# Side-chain edits in a minibinder against a Staphylococcus head-tail connector protein

The binder covers a helical surface near the C-terminal end of the target, a head-tail connector protein from Staphylococcus. The starting design, an 80-residue minibinder, meets this surface with its first and third helices.

Target sequence: MLTLELEDVKDRLRIDHDFDDDEIEGLIIASEQQVQGAVSGYGKADAFYEENMLYRLAVINQVGHHYENRSSSSQFAKHDVPHSSLALIQSLRGAYAVWKLDASNTE

Starting binder sequence: SDEKMEKLNKLMDKLMDALDELEEADEDEKEKIRKKIKKLARKLYNIAQEILEEDEGEDEEYREALREFKIDIQKIRQKL

Predicted complex (target, then binder):
């Protein structure tokens, strides 16, 4: 499945420069791998993630969190994962389980 | 609470593994695995409800995600 686009992620995070593009691209790839790994396993369920707004929200939140926390001068937000992101992952896992059962039952 | 969310995560790991077992199982073993999944789903529903009752002051995005989770857990039970 196609990953999230760099410029769309930058727009959602309100990043209006190009200085960190290589870093952000790396964070997008890592965050998509982490979220998919927690839900289905990477590369196993591309159709579930296609145009999935809950998944996009979860990935963008992770990218934004890591990008903000990579700053050496940050005094406030050295968080692992936002509290709502943990609940989002569990909701995705529930939705994925339903999606899998629906696919299995229609075969 | 963070402890209950961690317990929910571990139970969900077990449910996801059991769903994979169900898919690969011989027909004569499937009903035993379905019963296992139903027990896990009941525990997951209850702990999600406990979290919602304890964390009434949490943000609405967090709470809505748990409500959707409970709905999906019941759907899993119905689809077995």
């Amino acid at each position: 499945m196609l990953t999230l686009e760099l410029e769309d992620v930058k727009d959602r995070l309100r990043i209006d420069h190009d200085f960190d593009d290589d870093e952000i691209e790396g964070l997008i790839i890592a965050s998509e791998q982490q979220v998919q790994g927690a839900v289905s396993g990477y590369g196993k369920a591309d159709a579930f993630y296609e145009e999935n707004m809950l998944y996009r929200l979860a990935v963008i939140n992770q990218v934004g969190h890591h990008y903000e926390n990579r700053s050496s001068s940050s005094q406030f937000a050295k968080h692992d994962v936002p509290h709502s992101s943990l609940a989002l992952i569990q909701s995705l896992r529930g939705a994925y389980a339903v999606w899998k059962l629906d696919a299995s039952n229609t075969e | 609470s963070d402890e209950k969310m961690e317990k929910l995560n571990k139970l969900m790991d077990k449910l996801m593994d059991a769903l994979d077992e169900l898919e690969e199982a011989d027909e004569d073993e499937k009903e035993k695995i379905r019963k296992k999944i139903k027990k896990l789903a009941r525990k997951l529903y209850n702990i999600a409800q406990e979290i919602l009752e304890e964390d009434e002051g949490e943000d609405e995005e967090y709470r809505e995600a748990l409500r959707e989770f409970k709905i999906d857990i019941q759907k899993i039970r119905q689809k077995l």

All structures, and all gains, losses and neutral effects, are computational estimates rather than measurements. Each mutant is compared with the parent sequence, meaning the best design up to that point. Edits always refer to binder residues.

## 1. Asp20Trp and Ile76Trp

Asp20 in helix 1 forms a salt bridge with target Lys100, and Ile76 in helix 3 rests against target Ala97 and Leu101. The mutant is predicted to bind far less avidly than the parent and is discarded. It has no reliable placement on the target. Lost charge pairing and crowding by the indole rings are both plausible causes.

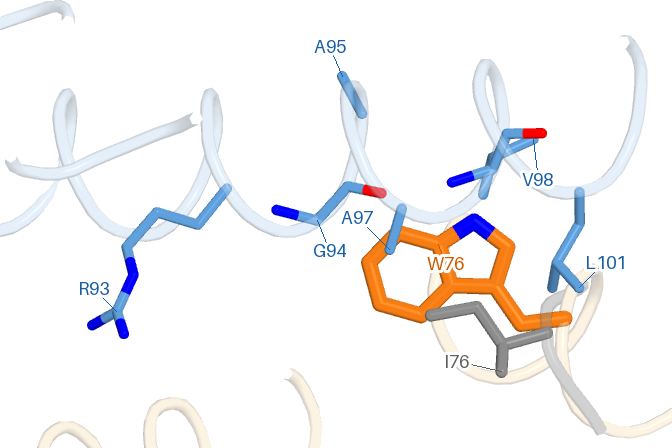
Ile76Trp overlaid on the parent pose near target Ala97, Val98 and Leu101, with the old side chain gray, the new one orange and target residues blue. Only one of the repeated predictions is pictured each time, with dashes for its possible hydrogen bonds; the description keeps to bonds found in a majority of the models.

## 2. Asn9Ser and Tyr62His

Asn9 in helix 1 hydrogen-bonds to target Gln90 and Arg93, while Tyr62 in helix 3 lies against target His83 and Ala87. The model indicates a stronger interface, and this mutant becomes the parent. Ser9 only grazes its partners, His62 retains Ala87, and binder Leu66 now reaches Ala87 too. The smaller ring may let helix 3 settle closer, although the two edits are not separated.

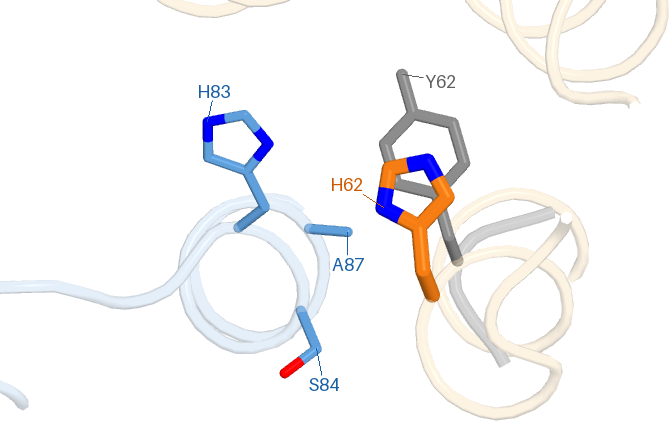
Tyr62His beside target His83, Ser84 and Ala87.

## 3. Ser9Thr and Leu66Ile

Ser9 lightly touches target Gln90 and Arg93, and Leu66 in helix 3 contacts target Ala87. The change is probably neutral in the model, so the parent stands. Thr9 rests on Gln90 and Ile66 keeps Ala87. Binder Glu61 gains target Ser84, while the backbone of binder Ala65 loses a hydrogen bond to target Ser91; these small shifts may cancel.

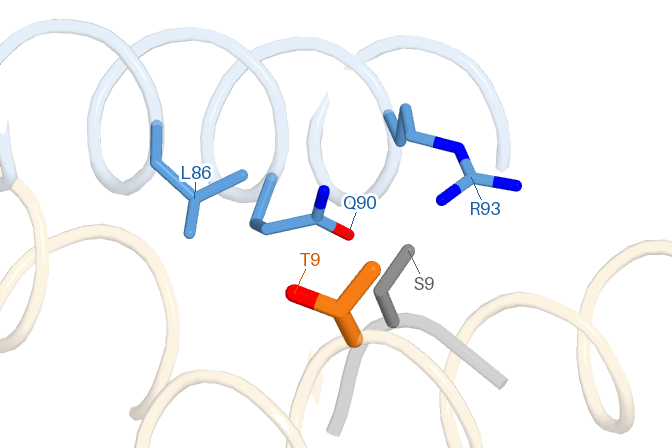
Ser9Thr near target Leu86, Gln90 and Arg93.

## 4. Glu61Ile and Glu68Asn

In helix 3, Glu61 contacts target Leu57 and Leu88 and hydrogen-bonds to target Asn61, while Glu68 skims target Ser91. Computed affinity is higher than the parent's, and both edits are carried forward. Ile61 sits against target Ser84 and Leu88, Asn68 remains marginal, and binder Glu58 gains a hydrogen bond to target His83. A hydrocarbon side chain plausibly suits Leu88 better than a carboxylate does, but removing the charge at 68 may also contribute.

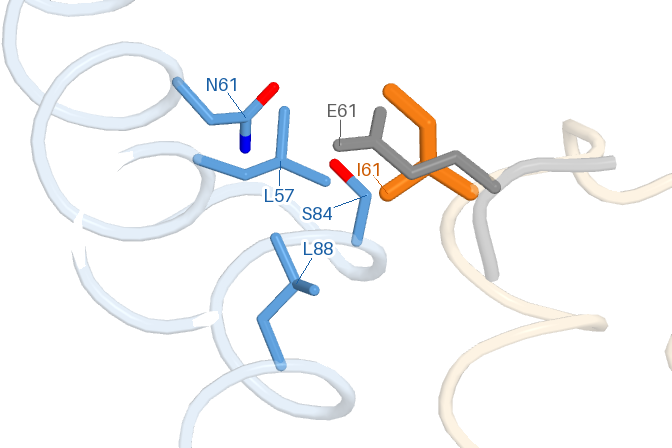
Glu61Ile among target Leu57, Asn61, Ser84 and Leu88.

## 5. Glu58Pro and Phe69Glu

The loop residue Glu58 touches and hydrogen-bonds to target His83, and Phe69 in helix 3 lies over target Gln90 and Ser91. These edits are expected to lower affinity sharply and are dropped. No dependable complex emerges. Burying a carboxylate at 69 would be costly, and proline could also distort the loop.

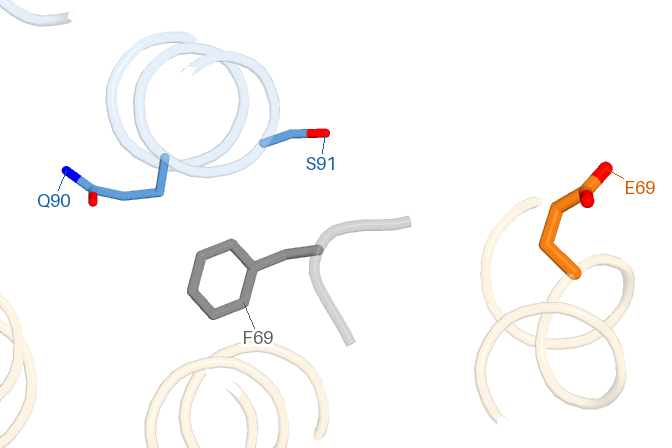
Phe69Glu overlaid on the parent pose beside target Gln90 and Ser91.

## 6. Ala48Ser and Lys70Met

Neither Ala48 in helix 2 nor Lys70 in helix 3 touches the target consistently. The prediction suggests little effect on affinity, and the parent is retained. Both new residues also stay off the interface, which likely explains the result, although binder Phe69 picks up target Gly94.

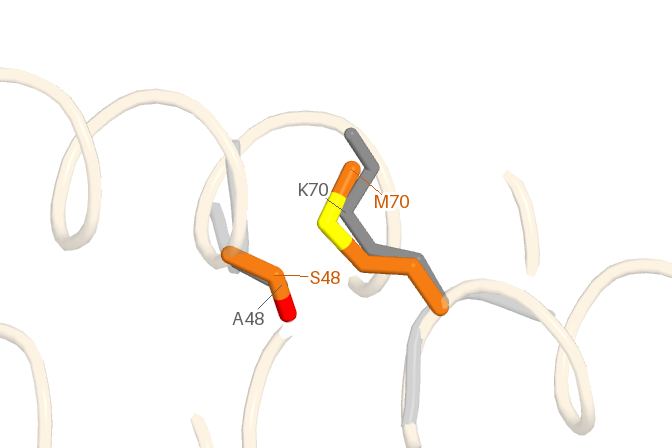
Ala48Ser and Lys70Met, with no target residue close enough to draw.

## 7. Asp2His and Leu66Ile

Asp2, at the start of helix 1, hydrogen-bonds to target His83, and Leu66 contacts target Ala87. The mutant is predicted to bind about as well as the parent, which is kept. His2 touches and hydrogen-bonds to target His79 instead, and Ile66 again keeps Ala87. One peripheral polar contact seems to substitute for another.

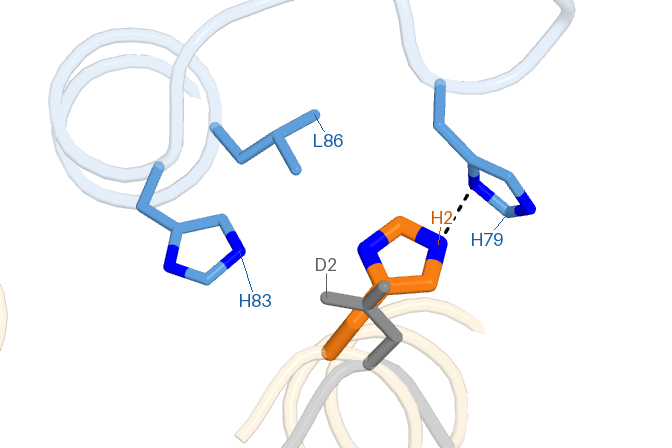
Asp2His near target His79, His83 and Leu86.

## 8. Ser9Asn and Ile76Val

The backbone of Ser9 hydrogen-bonds to target Arg93, and Ile76 contacts target Ala97, Val98 and Leu101. The modelled interface is about equally strong, so the parent is unchanged. Asn9 recovers its bonds to Gln90 and Arg93, and Val76 keeps Ala97 and Leu101. Binder Leu80 gains Leu101, while binder Met16 loses Arg93. Position 9 appears to accept several small polar residues, and valine preserves the aliphatic character of 76.

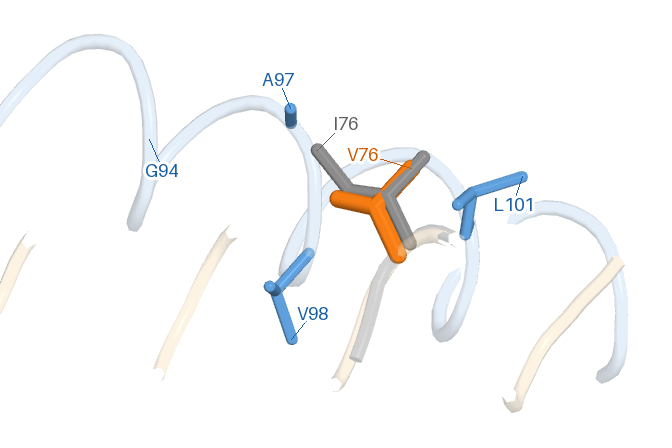
Ile76Val facing target Ala97, Val98 and Leu101.

## 9. Ala65Leu and Lys75Phe

In helix 3, Ala65 sits against target Ala87 and Leu88, and Lys75 against target Val98. The model rates this mutant a worse binder, and it is set aside. Leu65 additionally reaches target Ser91 and Phe75 keeps Val98, but binder Ile61 loses target Ser84 and Leu88, and binder Phe69 loses Ser91. The larger residue at 65 may prop the helix away from the surface.

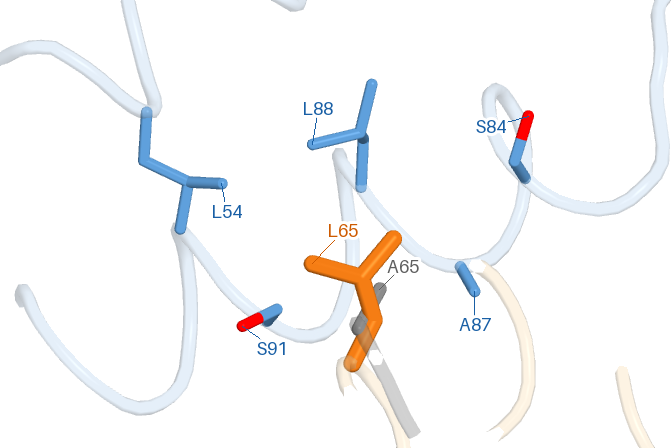
Ala65Leu near target Ala87, Leu88 and Ser91.

## 10. Asp2Tyr and Met5Trp

Asp2 hydrogen-bonds to target His83, and Met5 in helix 1 contacts target Leu86 and Ala87. Predicted affinity is lower than the parent's, and neither edit is kept. Tyr2 lies against His83 and Leu86, and Trp5 extends to target Gln90. However, binder Ile61 loses target Ser84 and binder Leu66 loses Ala87, suggesting that aromatic bulk on helix 1 displaces helix 3.

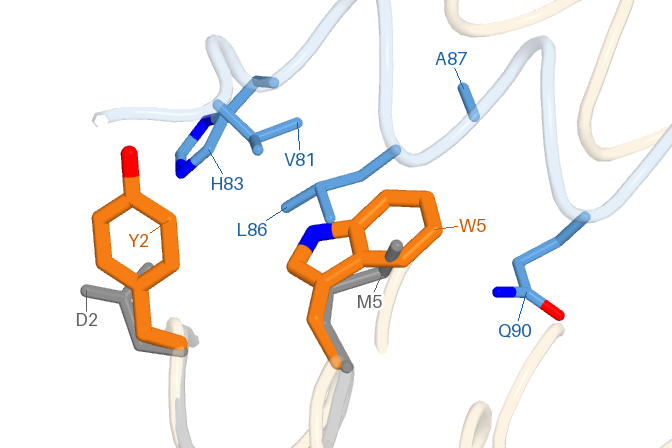
Met5Trp and Asp2Tyr near target His83, Leu86, Ala87 and Gln90.

## 11. Leu8Ala and Ala65Pro

Leu8 in helix 1 contacts target Gln90, and Ala65 contacts target Ala87 and Leu88. The edits are expected to reduce affinity and are not adopted. Ala8 hardly reaches Gln90. Pro65 keeps both partners, but binder Ile61 loses Leu88, and binder Glu58 and His62 lose their hydrogen bonds to target His83. Proline, which lacks a backbone amide hydrogen, may distort this part of helix 3.

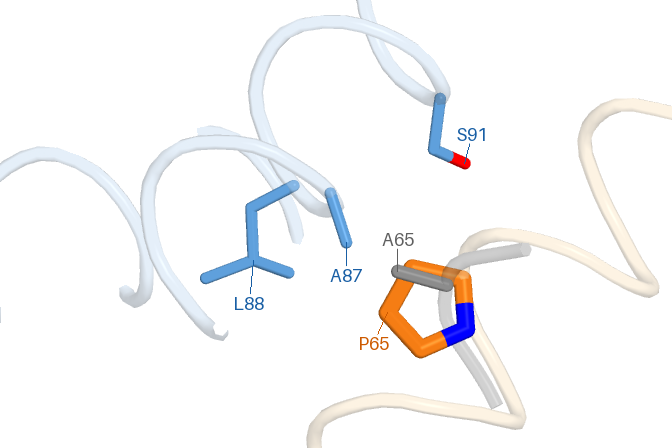
Ala65Pro beside target Ala87, Leu88 and Ser91.

## 12. Glu58Asp and Lys75Gln

Glu58 hydrogen-bonds to target His83, and Lys75 leans on target Val98. The calculation points to little change in affinity, leaving the parent in place. Asp58 has no persistent target contact, and Gln75 only brushes Val98. Both original contacts therefore seem to contribute little.

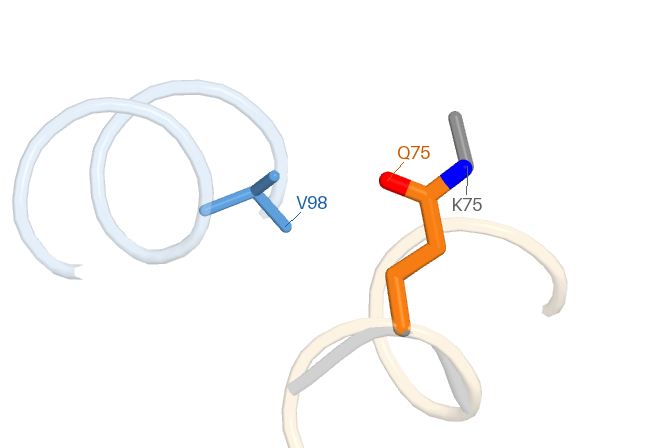
Lys75Gln beside target Val98.

## 13. Asp20Trp and Phe69Asn

Asp20 pairs with target Lys100, and Phe69 covers target Gln90 and Ser91. The mutant is predicted to bind much less avidly than the parent and is discarded. Its position on the target is unresolved. The edits remove a salt bridge and put a polar amide in the middle of the interface, and either could be responsible.

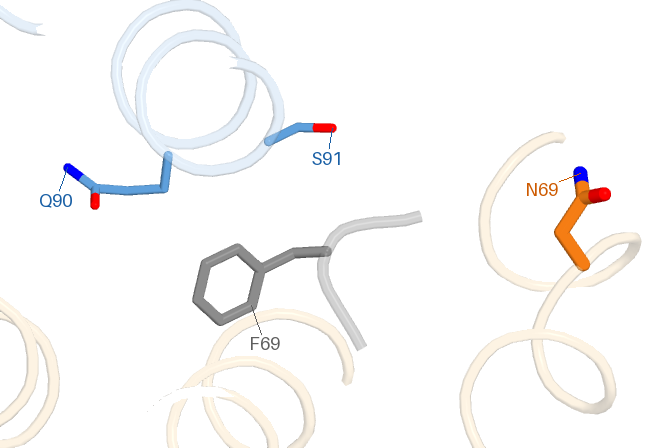
Phe69Asn overlaid on the parent pose near target Gln90 and Ser91.

## 14. His62Ala and Phe69Ala

His62 hydrogen-bonds to the backbone of target His83 and touches target Ser84 and Ala87, while Phe69 covers target Gln90 and Ser91. The model leaves interface strength roughly intact, and the parent is retained. Ala62 keeps Ser84 and Ala69 keeps Ser91. Helix 1 may compensate, as binder Met5 gains His83, Met12 gains Gln90, and Glu23 forms a salt bridge with target Lys100. Neither ring appears essential.

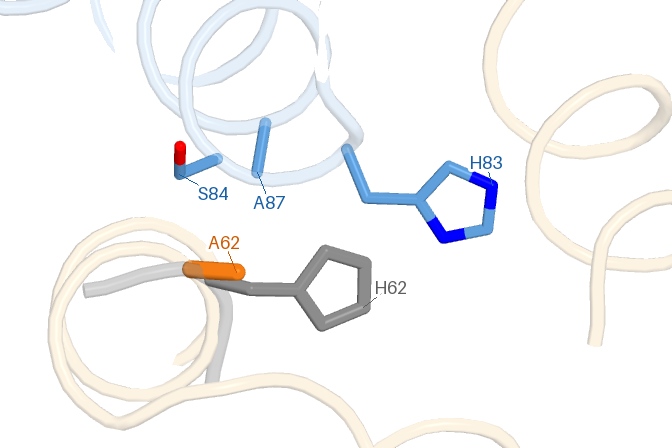
His62Ala near target His83, Ser84 and Ala87.

## 15. His62Phe and Asp72Asn

His62 contacts target Ser84 and Ala87 and bonds to the backbone of target His83. Asp72 in helix 3 touches target Gly94 and Val98 and bonds to the backbone of target Ala95. The model rates this mutant a better binder, and it becomes the parent.

Phe62 spans His83, Ser84 and Ala87. Asn72 rests on Gly94 and Ala95 and hydrogen-bonds to the backbone of target Ser91. Binder Asn68 gains a bond to Ser91 and binder Met16 reaches target Ala97, while binder Glu58 loses its bond to His83. Unlike aspartate, asparagine can donate to a backbone carbonyl and brings no charge to bury. Either this or the broader coverage by Phe62 could explain the gain.

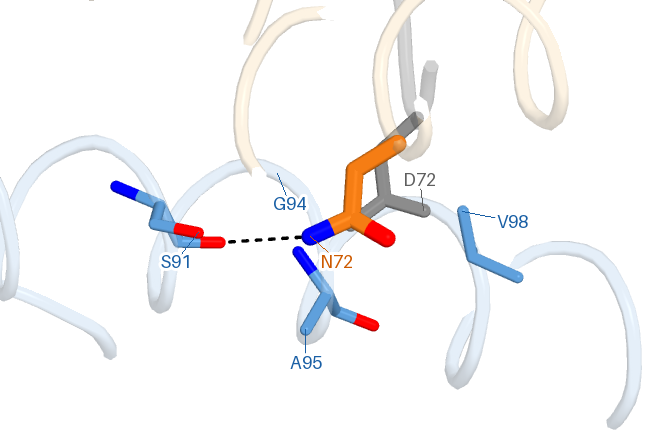
Asp72Asn among target Ser91, Gly94, Ala95 and Val98.

## 16. Leu19Tyr and Ile76Arg

Leu19 in helix 1 and Ile76 both contact target Ala97 and Leu101. Computed affinity is far lower than the parent's, and the edits are dropped. The model finds no trustworthy binding arrangement. This nonpolar patch probably accommodates large, polar-ended side chains poorly.

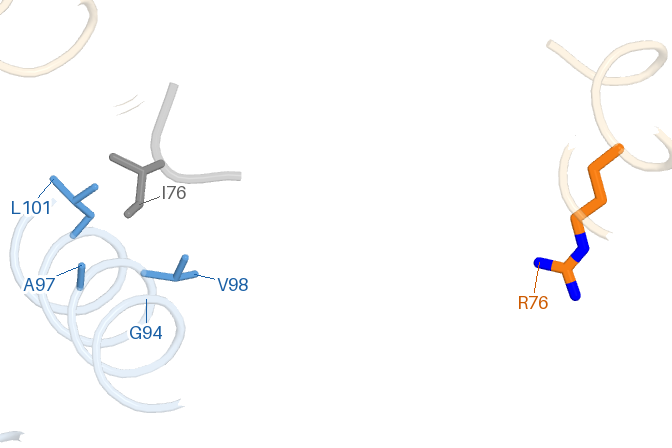
Ile76Arg overlaid on the parent pose near target Ala97, Val98 and Leu101.

## 17. Met12Glu and Phe69Gln

Met12 in helix 1 lies along target Arg93, and Phe69 covers target Gln90 and Ser91. The edits are expected to lower affinity severely and are not kept. No well-defined complex results. Although glutamate could in principle pair with Arg93, both edits put polar groups where nonpolar ones sat, probably at a high desolvation cost.

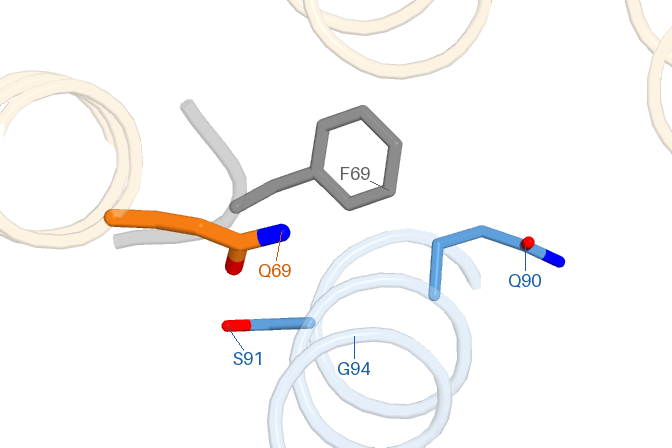
Phe69Gln overlaid on the parent pose near target Gln90, Ser91 and Gly94.

## 18. Leu19Met and Ile61Val

Leu19 contacts target Ala97 and Leu101, and Ile61 contacts target Ser84 and Leu88. The prediction suggests no appreciable affinity change, so the parent stands. Met19 and Val61 keep the same partners, although the backbone of binder Lys79 loses a hydrogen bond to target Asn105. Both sites seem to tolerate similar nonpolar residues.

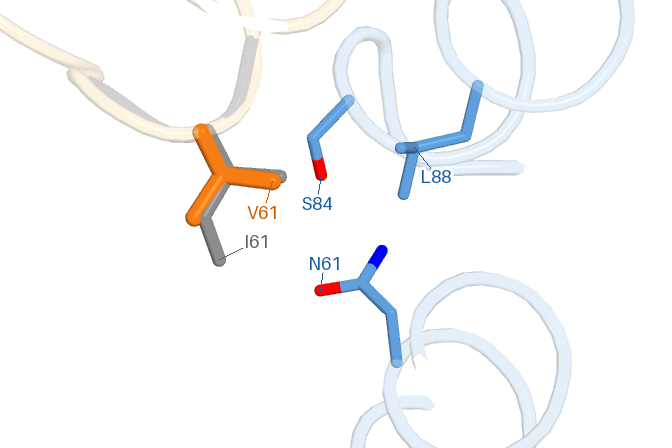
Ile61Val near target Asn61, Ser84 and Leu88.

## 19. Asp59Glu and Phe69Ile

The loop residue Asp59 grazes target Ser84, and Phe69 covers target Gln90 and Ser91. The mutant is predicted to bind less avidly than the parent and is set aside. Both new residues keep the old partners. Binder Asn72 and Ile76 gain target Val98, but binder Ile61, Leu66 and Asn68 lose Ser84, Ala87 and Ser91, respectively. Beta-branching at 69, absent in phenylalanine and alanine, may tilt helix 3.

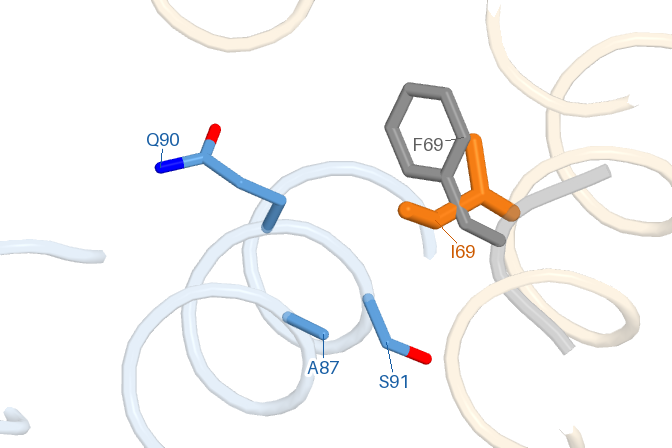
Phe69Ile beside target Ala87, Gln90 and Ser91.

## Final design and target preferences

The best design is mutant 15, which differs from the start by Asn9Ser, Glu61Ile, Tyr62Phe, Glu68Asn and Asp72Asn. It is predicted to bind far better than the starting design, with a confidently modelled interface.

Final binder sequence: SDEKMEKLSKLMDKLMDALDELEEADEDEKEKIRKKIKKLARKLYNIAQEILEEDEGEDEIFREALRNFKINIQKIRQKL

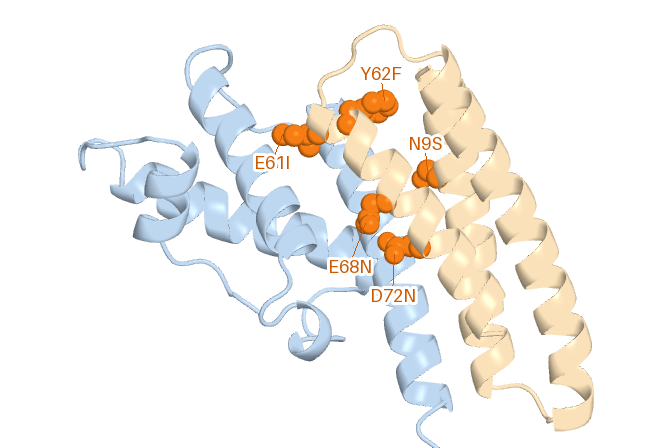
The final complex, with the target pale blue, the binder pale orange and side chains that differ from the start as orange spheres.

Because edits come in pairs, preferences at single positions remain inferences. The predictions favor medium-sized nonpolar binder residues at both ends of the site: Ile or Val at 61 against target Leu88, and Leu or Met at 19 with Ile or Val at 76 against target Ala97 and Leu101. Between them, the best design has Phe62 over target His83, Ser84 and Ala87, a small Ala65, Phe69 over target Gln90 and Ser91, and neutral Asn68 and Asn72 hydrogen-bonding to Ser91. It also retains binder Met12 along target Arg93 and the salt bridges from binder Asp13, Asp20 and Lys79 to target Arg93, Lys100 and Asp102.

The predictions disfavor mutants with polar residues at 12 or 69, isoleucine at 69, large replacements at 19, 20 or 76, leucine or proline at 65, or paired aromatics at 2 and 5. Overall, they favor close nonpolar packing with neutral hydrogen-bonding groups along helix 3, without added bulk that displaces neighboring contacts.